# Side-chain changes in a minibinder against a ZPR1-type zinc finger protein

The starting design was a 63-residue minibinder with two helices and three strands, modelled against a zinc finger ZPR1-type domain-containing protein (possibly a single domain of it). All structures and binding effects described here were computed, and none was measured.

Target sequence: MELAICPVCKKQSLLLSMRTEEIPYFGKIIILTTRCENCKFKHADVFTVEIKEPLSYKIRVECEEDLNTKVIRSSSGTIIIPELGIKIEPGTHAQGFITNIEGILERIEKVLKFQLKTQKVKKLRKVKELLAKVEKMRNGKLGFTLILKDPFGNSGIISKKAKKRRLSKRELKNLKTGLIILEMTKK

Starting binder: MFTEKEKEIAKFAYERMMEKFENSPEFKKELKSKKIRLFKEEDGYSIFALIDDGNTDIIKIKL

Co-folded model of the target and the binder:
């Protein structure tokens, strides 16, 4: 049980935990968590074992039951809800997480409420309209589309209803994997 | 009990994590907080950083 080097404090104090899990319709995943015993840094991510291609998943959410659909978003996964004009991109220090679709809507709702409360926004009417839509969506009263794109294939929507396709070259060029990594490919 | 492939993936993941966090002192302070911050407005999007206990996501909202 050797400790690794912590990326923050640089001491040999980082505990690595790895487990695997078989996920219906998706395959085997690795969940890697790290925690520093010295400075309290922690990080979690998810990796697929067998999938090696860039993928897009798409699901139509039409009822309350669909909101319980499990979503695996790795640190390279981008979530898109076209009906809201909203995109959730991984930031520089993004972590992987496993949640359901309702939990994704909860994250969006928090941002919209923040925009109403603490920021001076030119288009408050549109923000209120989006928030009302999200509240209806969270209650199963307004249908929407959830899209999850991962250039490394580590993300997925765990449902028979989800449609899977390979990402195009154009999509791969335009996907962000963090603020620092925008220029990974040159043509 | 882990296969060689699984061990290789974990090693690669650790190395990539180390690279991503190298020279990021400003994020050390933010990793311990929960907050939402307007990052900028660009091309009709409001761009927010959502920081939640070490996770940082960028949320773009087209208004």
């Amino acid at each position: 049980m050797e400790l690794a080097i912590c990326p923050v404090c640089k001491k040999q104090s980082l505990l690595l935990s790895m487990r695997t899990e078989e996920i219906p319709y998706f395959g085997k995943i690795i969940i890697l968590t790290t925690r520093c015993e010295n400075c309290k840094f922690k990080h979690a991510d998810v990796f697929t074992v067998e999938i090696k291609e860039p993928l897009s998943y798409k699901i139509r959410v039409e009822c309350e039951e669909d909101l319980n659909t499990k979503v695996i978003r790795s640190s390279s996964g981008t979530i898109i809800i076209p009906e809201l004009g909203i995109k959730i991109e991984p930031g520089t220090h993004a972590q992987g997480f496993i949640t359901n679709i309702e939990g994704i809507l909860e994250r969006i709702e928090k941002v919209l409420k923040f925009q109403l409360k603490t920021q001076k926004v030119k288009k408050l009417r549109k923000v209120k309209e989006l928030l009302a839509k999200v509240e209806k969506m969270r209650n199963g009263k307004l249908g929407f589309t959830l899209i999850l794109k991962d250039p490394f294939g580590n993300s997925g929507i765990i449902s028979k209803k989800a449609k899977k396709r390979r990402l195009s070259k154009r999509e791969l060029k335009n996907l962000k994997t963090g603020l620092i990594i925008l220029e990974m490919t040159k043509k | 009990m882990f296969t060689e492939k699984e061990k290789e993936i974990a090693k690669f993941a650790y190395e990539r994590m180390m690279e991503k966090f190298e020279n990021s002192p400003e994020f050390k302070k933010e990793l311990k907080s929960k907050k939402i911050r307007l990052f900028k407005e660009e091309d009709g999007y409001s761009i927010f950083a959502l920081i939640d206990d070490g996770n940082t996501d960028i949320i773009k909202i087209k208004l």

The binder's first helix lay across target Met18, Ile30 and Phe47, reaching Phe41 and His93 alongside the second helix. Its third strand paired backbone to backbone with the target stretch from Gly85 to Gly91, while side chains from its sheet met the target helix carrying Val111 and Phe114.

## F21Y+L31I+I59F

Predicted affinity was essentially unchanged by F21Y+L31I+I59F. Binder Tyr21 kept the old ring contacts and added a hydrogen bond to target His43, Ile31 still touched target Phe41, and Phe59 reached beyond target Ile88 and Val111 to Arg107 and Ile108. Binder Lys28 lost its hydrogen bond to the target Val8 backbone, perhaps offsetting these gains. The starting design remained the current lead.

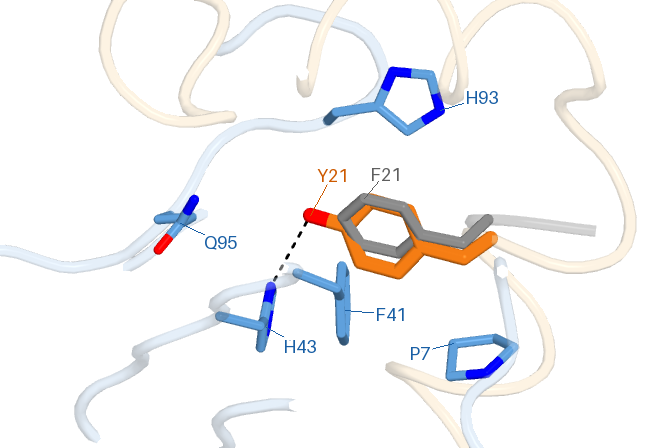
F21Y, with the old side chain in gray, the new one in orange, and target residues including Pro7, Phe41, His43 and His93 in blue. Each close-up shows one of several predicted models, with close polar atoms joined by dashes; the text follows the consensus of the predictions, so the two can differ.

## F21Y+F48L+I59F

The variant F21Y+F48L+I59F came out ahead in the prediction and became the current lead. Binder Tyr21 and Phe59 made the same gains as before, and the tyrosine also bonded to the target His93 backbone. In the second strand, Leu48 kept phenylalanine's contacts with target Val111, Phe114 and Gln115. The advantage over the previous variant could reflect either the smaller residue at binder position 48 or the retention of Leu31.

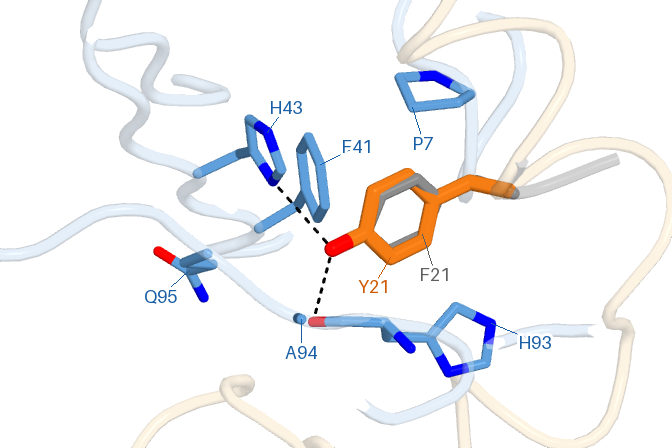
F21Y among target Pro7, Phe41, His43 and His93.

## K5F

Computed binding went down with K5F. In the first helix, lysine had formed a salt bridge with target Glu50 and a hydrogen bond to the Val49 backbone. Phenylalanine still rested against Val49 but could supply neither polar interaction, which probably explains the loss.

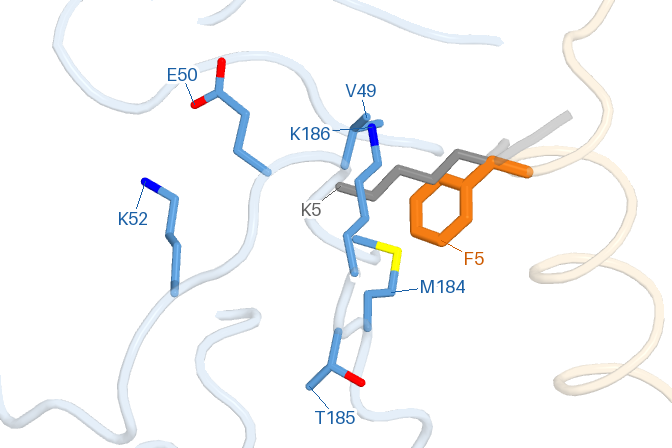
K5F near target Val49, Glu50 and Lys52.

## E30F+K40G+L48G+D53P

Predicted affinity fell sharply with E30F+K40G+L48G+D53P. Binder Gly48 gave up the packing against target Val111, Phe114 and Gln115, and Pro53 lost the salt bridge to target Lys42. Binder Phe30 found target Ile181, while position 40 had no lasting contact either way. Glycines may also have loosened the sheet, but no single change can be blamed.

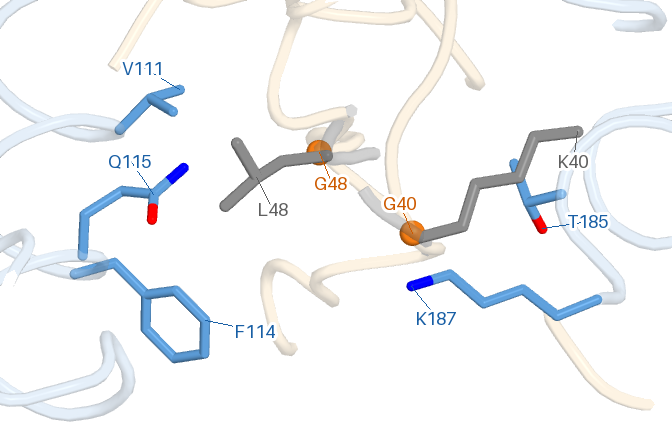
L48G and K40G, with target Val111, Phe114, Gln115, Thr185 and Lys187.

## F59W

F59W had a strongly negative predicted effect. Tryptophan kept phenylalanine's partners and added target Ile86, yet binder Tyr21 lost its hydrogen bonds and binder Ile36 left target Lys110. The larger ring may have been too bulky for the space between the target's strand and helix, shifting the rest of the binder.

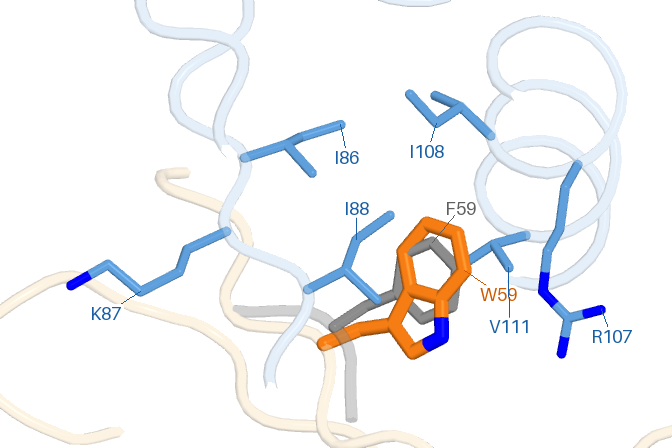
F59W beside target Ile86, Ile88, Arg107, Ile108 and Val111.

## M17I

M17I left computed binding about level and was not kept. The branched isoleucine held on to target Phe41 and His43 but lost methionine's reach to Pro7 and Thr34, suggesting that those outer contacts of the first helix contributed little.

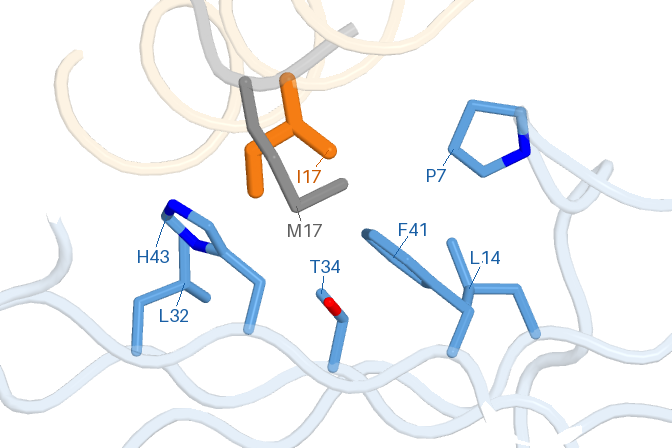
M17I with target Pro7, Thr34, Phe41 and His43.

## E6R+M18L+I58Q

E6R+M18L+I58Q came out far behind in the prediction. No reliable bound arrangement emerged, so only the old contacts offer clues. Binder Glu6 had paired with target Lys28, which arginine might repel. Binder Met18 had touched target Ile5 and Pro7, and binder Ile58 had sat in the paired strand opposite target Glu89.

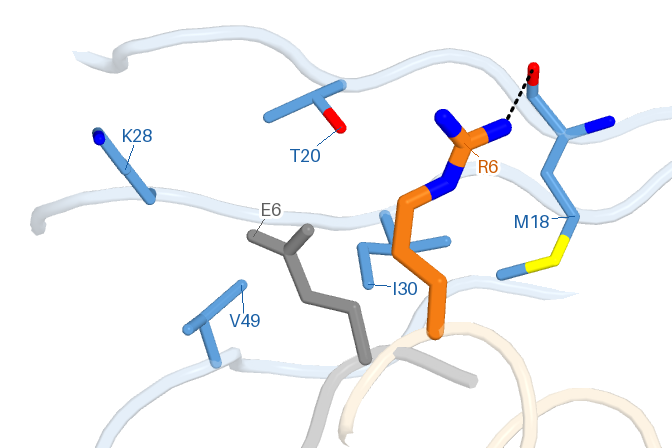
E6R near target Lys28, Ile30 and Val49.

## D57N

D57N was expected to reduce affinity. This third-strand position still contacted target Ile88, but its salt bridge to Arg73 became a neutral hydrogen bond. Since aspartate and asparagine have nearly the same shape, the charge was probably what mattered.

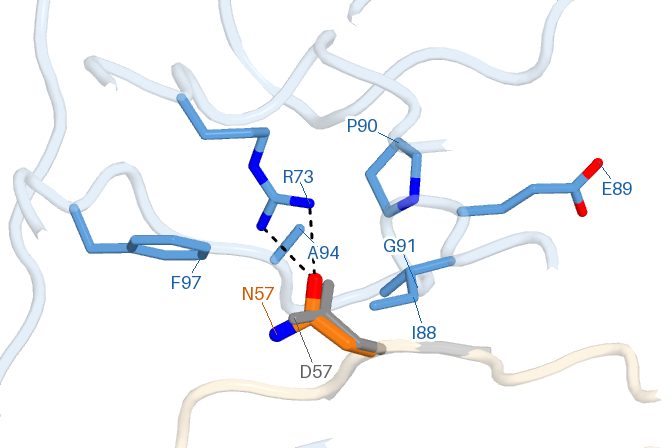
D57N beside target Arg73 and Ile88.

## F39L

Predicted affinity increased with F39L, which was carried forward. In the first strand, phenylalanine had leaned on target Ile181 and Leu182, whereas leucine had no persistent partner. The salt bridge from binder Glu41 to target Lys123 also disappeared. The contacts do not explain this gain.

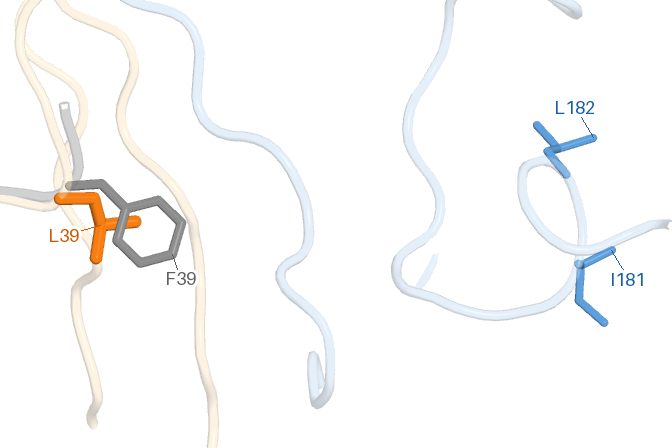
F39L with target Ile181 and Leu182.

## K7I+A13G+K32H+S46D

Computed binding went up with K7I+A13G+K32H+S46D, making this variant the current lead. Binder Ser46 had bonded only to target Gln115; aspartate added a hydrogen bond to Gln119 and a salt bridge to Lys123. At a previously unengaged loop position, binder His32 bonded to the target Cys39 backbone and lay against Lys40. Binder Ile7 only grazed target Met18, and Gly13 lost most of alanine's contact with target Phe47. The new polar contacts are a plausible cause, although no change was tested alone.

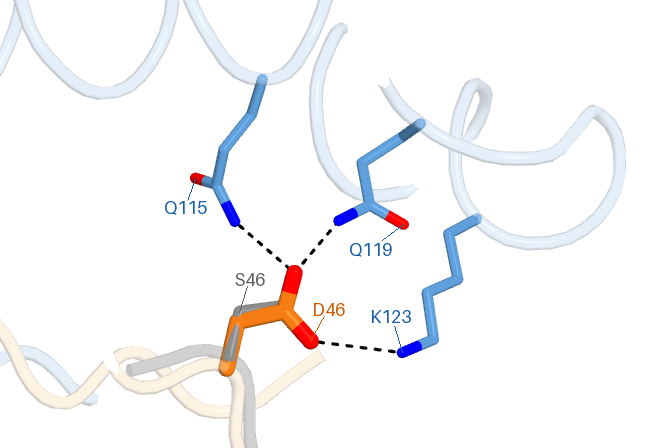
S46D with target Gln115, Gln119 and Lys123.

## G13A+L38E+F59I

The predicted effect of G13A+L38E+F59I was negative. Binder Ala13 regained target Phe47, and Glu38 formed hydrogen bonds to target Thr118 and Gln119. However, binder Ile59 no longer reached target Arg107 or Ile108, and underfilling that site may have outweighed the additions.

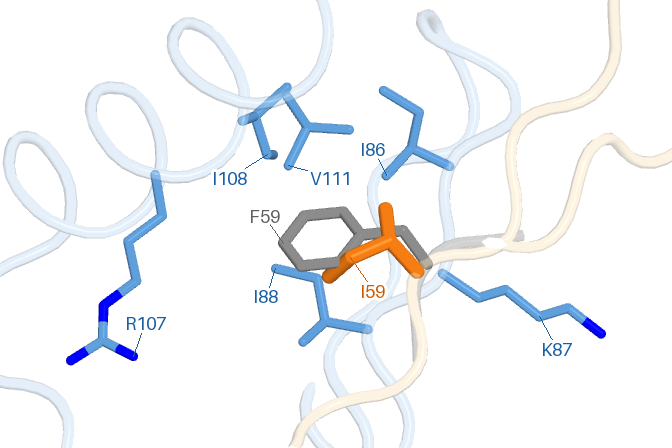
F59I among target Ile88, Arg107, Ile108 and Val111.

## K5L+E22D+I36A

Predicted affinity decreased with K5L+E22D+I36A. Like phenylalanine earlier, binder Leu5 lost the polar links to target Val49 and Glu50. Binder Ala36 kept target Phe114 but fell short of Lys110 and Val111. Either loss could have mattered more than the new salt bridge from binder Asp22 to target Lys10.

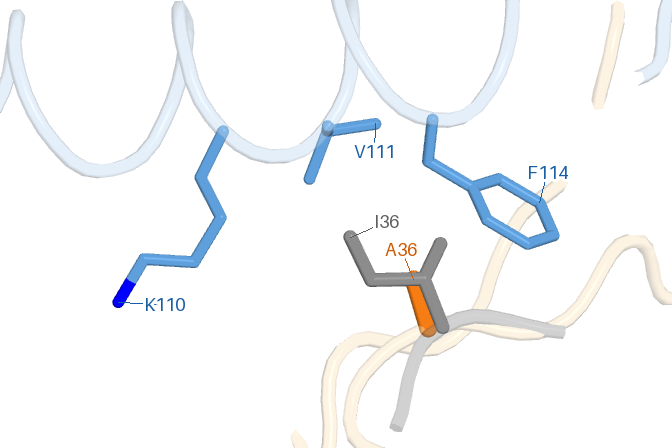
I36A beside target Lys110, Val111 and Phe114.

## I7T+G54L+T56I+I61S

Computed binding dropped steeply with I7T+G54L+T56I+I61S, and the binder sat differently on the target. Binder position 56 lost its backbone pairing with target Gly91, Leu54 now lay against target Val111, and neither Thr7 nor Ser61 held a stable contact. With most of these changes in or beside the third strand, disrupted strand pairing is a likely explanation.

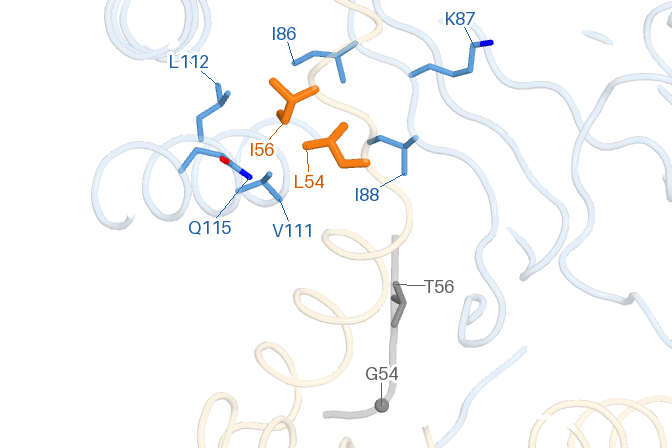
T56I and G54L, with the old binder overlaid on the new pose, near target Ile88, Val111, Leu112 and Gln115.

## I61A

I61A alone was expected to reduce affinity greatly. Isoleucine had packed against target Ile86, which alanine only brushed. A branched hydrophobic side chain probably both covers that surface and steadies the strand, which would also fit the outcome of the variant containing I61S.

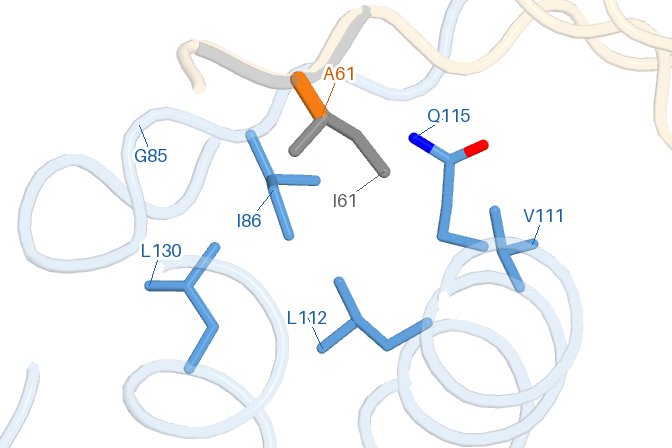
I61A near target Gly85, Ile86, Leu112 and Leu130.

## I7L+R16M+D46Q

I7L+R16M+D46Q roughly tied with the current lead in the prediction and was not adopted. Binder Leu7 still only skimmed target Met18, while Met16 picked up target Leu179. Binder Gln46 kept the hydrogen bonds to target Gln115 and Gln119 without the Lys123 salt bridge, so that charge may be dispensable, unless another change compensated.

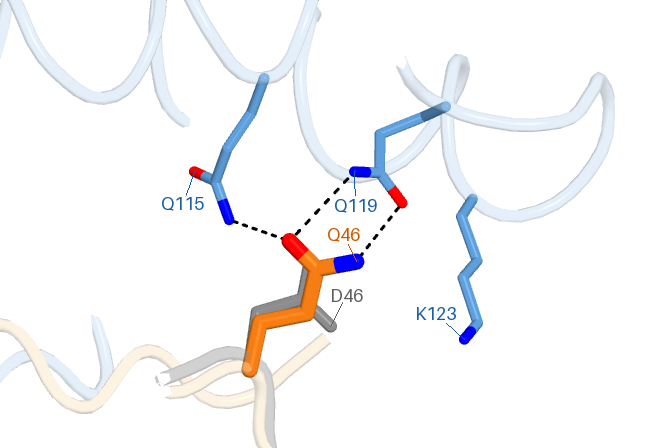
D46Q with target Gln115, Gln119 and Lys123.

## F27I

The predicted effect of F27I was neutral, and phenylalanine stayed. From the second helix, isoleucine touched target His93 but no longer Val8 or Phe41, suggesting that the ring's extra reach was not essential.

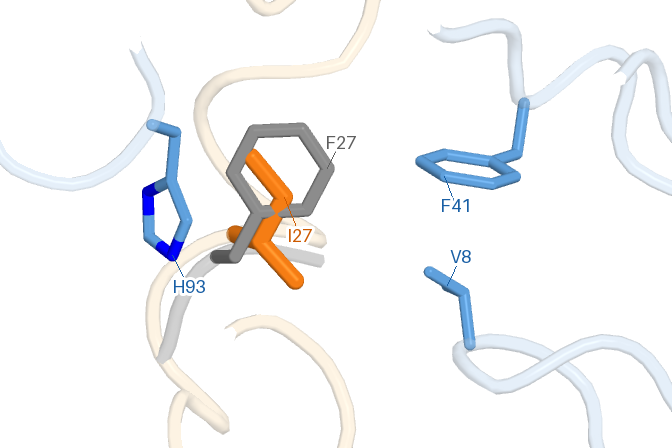
F27I beside target Val8, Phe41 and His93.

## A10I+M17Y+K20Y+T56V

Predicted affinity was much lower with A10I+M17Y+K20Y+T56V. Binder Tyr17 kept target His43 but lost Thr34 and Phe41, the latter a contact that the tolerated M17I had preserved. Binder Ile10 added target Ile30, Tyr20 added target Thr92 and Leu182, and Val56 maintained the strand pairing. The enlarged side chains may together have crowded the first helix's binding face.

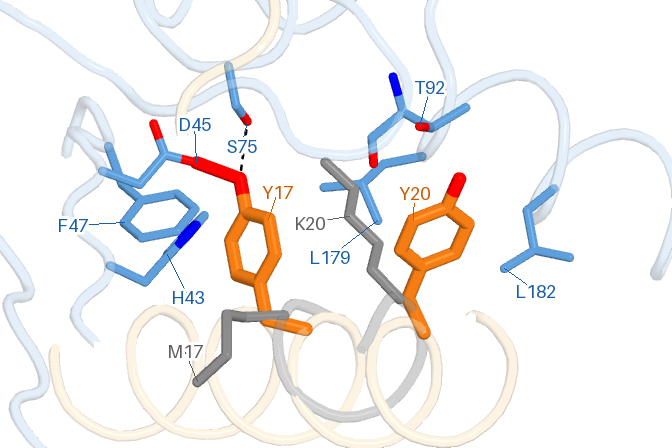
M17Y and K20Y near target His43, Phe47, Thr92 and Leu182.

## The final design and what the predictions favor

The best design carried K7I+A13G+F21Y+K32H+F39L+S46D+F48L+I59F. It came out far ahead of the start in the prediction, with a confidently modelled interface.

Final binder: MFTEKEIEIAKFGYERMMEKYENSPEFKKELHSKKIRLLKEEDGYDILALIDDGNTDIFKIKL

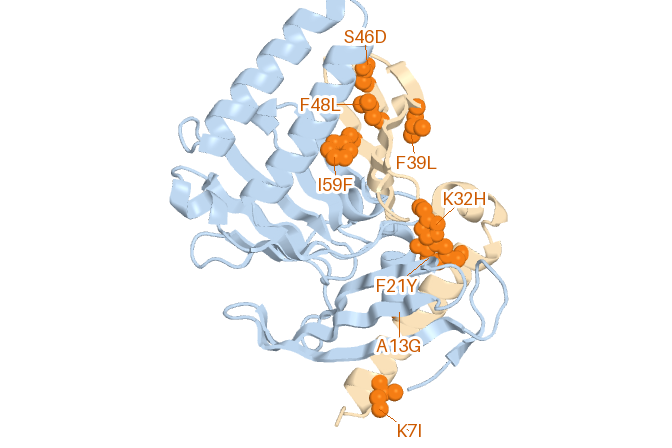
The whole final complex, with the target in pale blue, the binder in pale orange and the side chains that differ from the start as orange spheres.

The predictions favor a binder strand paired along target Gly85 to Gly91. On that strand they prefer a negative charge at position 57 for target Arg73, phenylalanine at 59 between target Ile88 and Val111, and a substantial hydrophobic residue such as isoleucine at 61 against target Ile86.

Evidence from combined changes is less direct. It supports aliphatic side chains at binder positions 36 and 48 against target Val111 and Phe114, a hydrogen-bonding residue at 46 for target Gln115 and Gln119, and tyrosine at 21 beside target His43. Single changes favor lysine at binder position 5, opposite target Glu50, and leucine over phenylalanine at 39, while 17 and 27 each tolerate isoleucine.

On the binder, the predictions argue against tryptophan at 59, small residues at 61, a neutral residue at 57 and hydrophobic replacements at 5. More tentatively, they also disfavor glycines in the sheet, a charge reversal facing target Lys28, and several bulky additions to the first helix at once.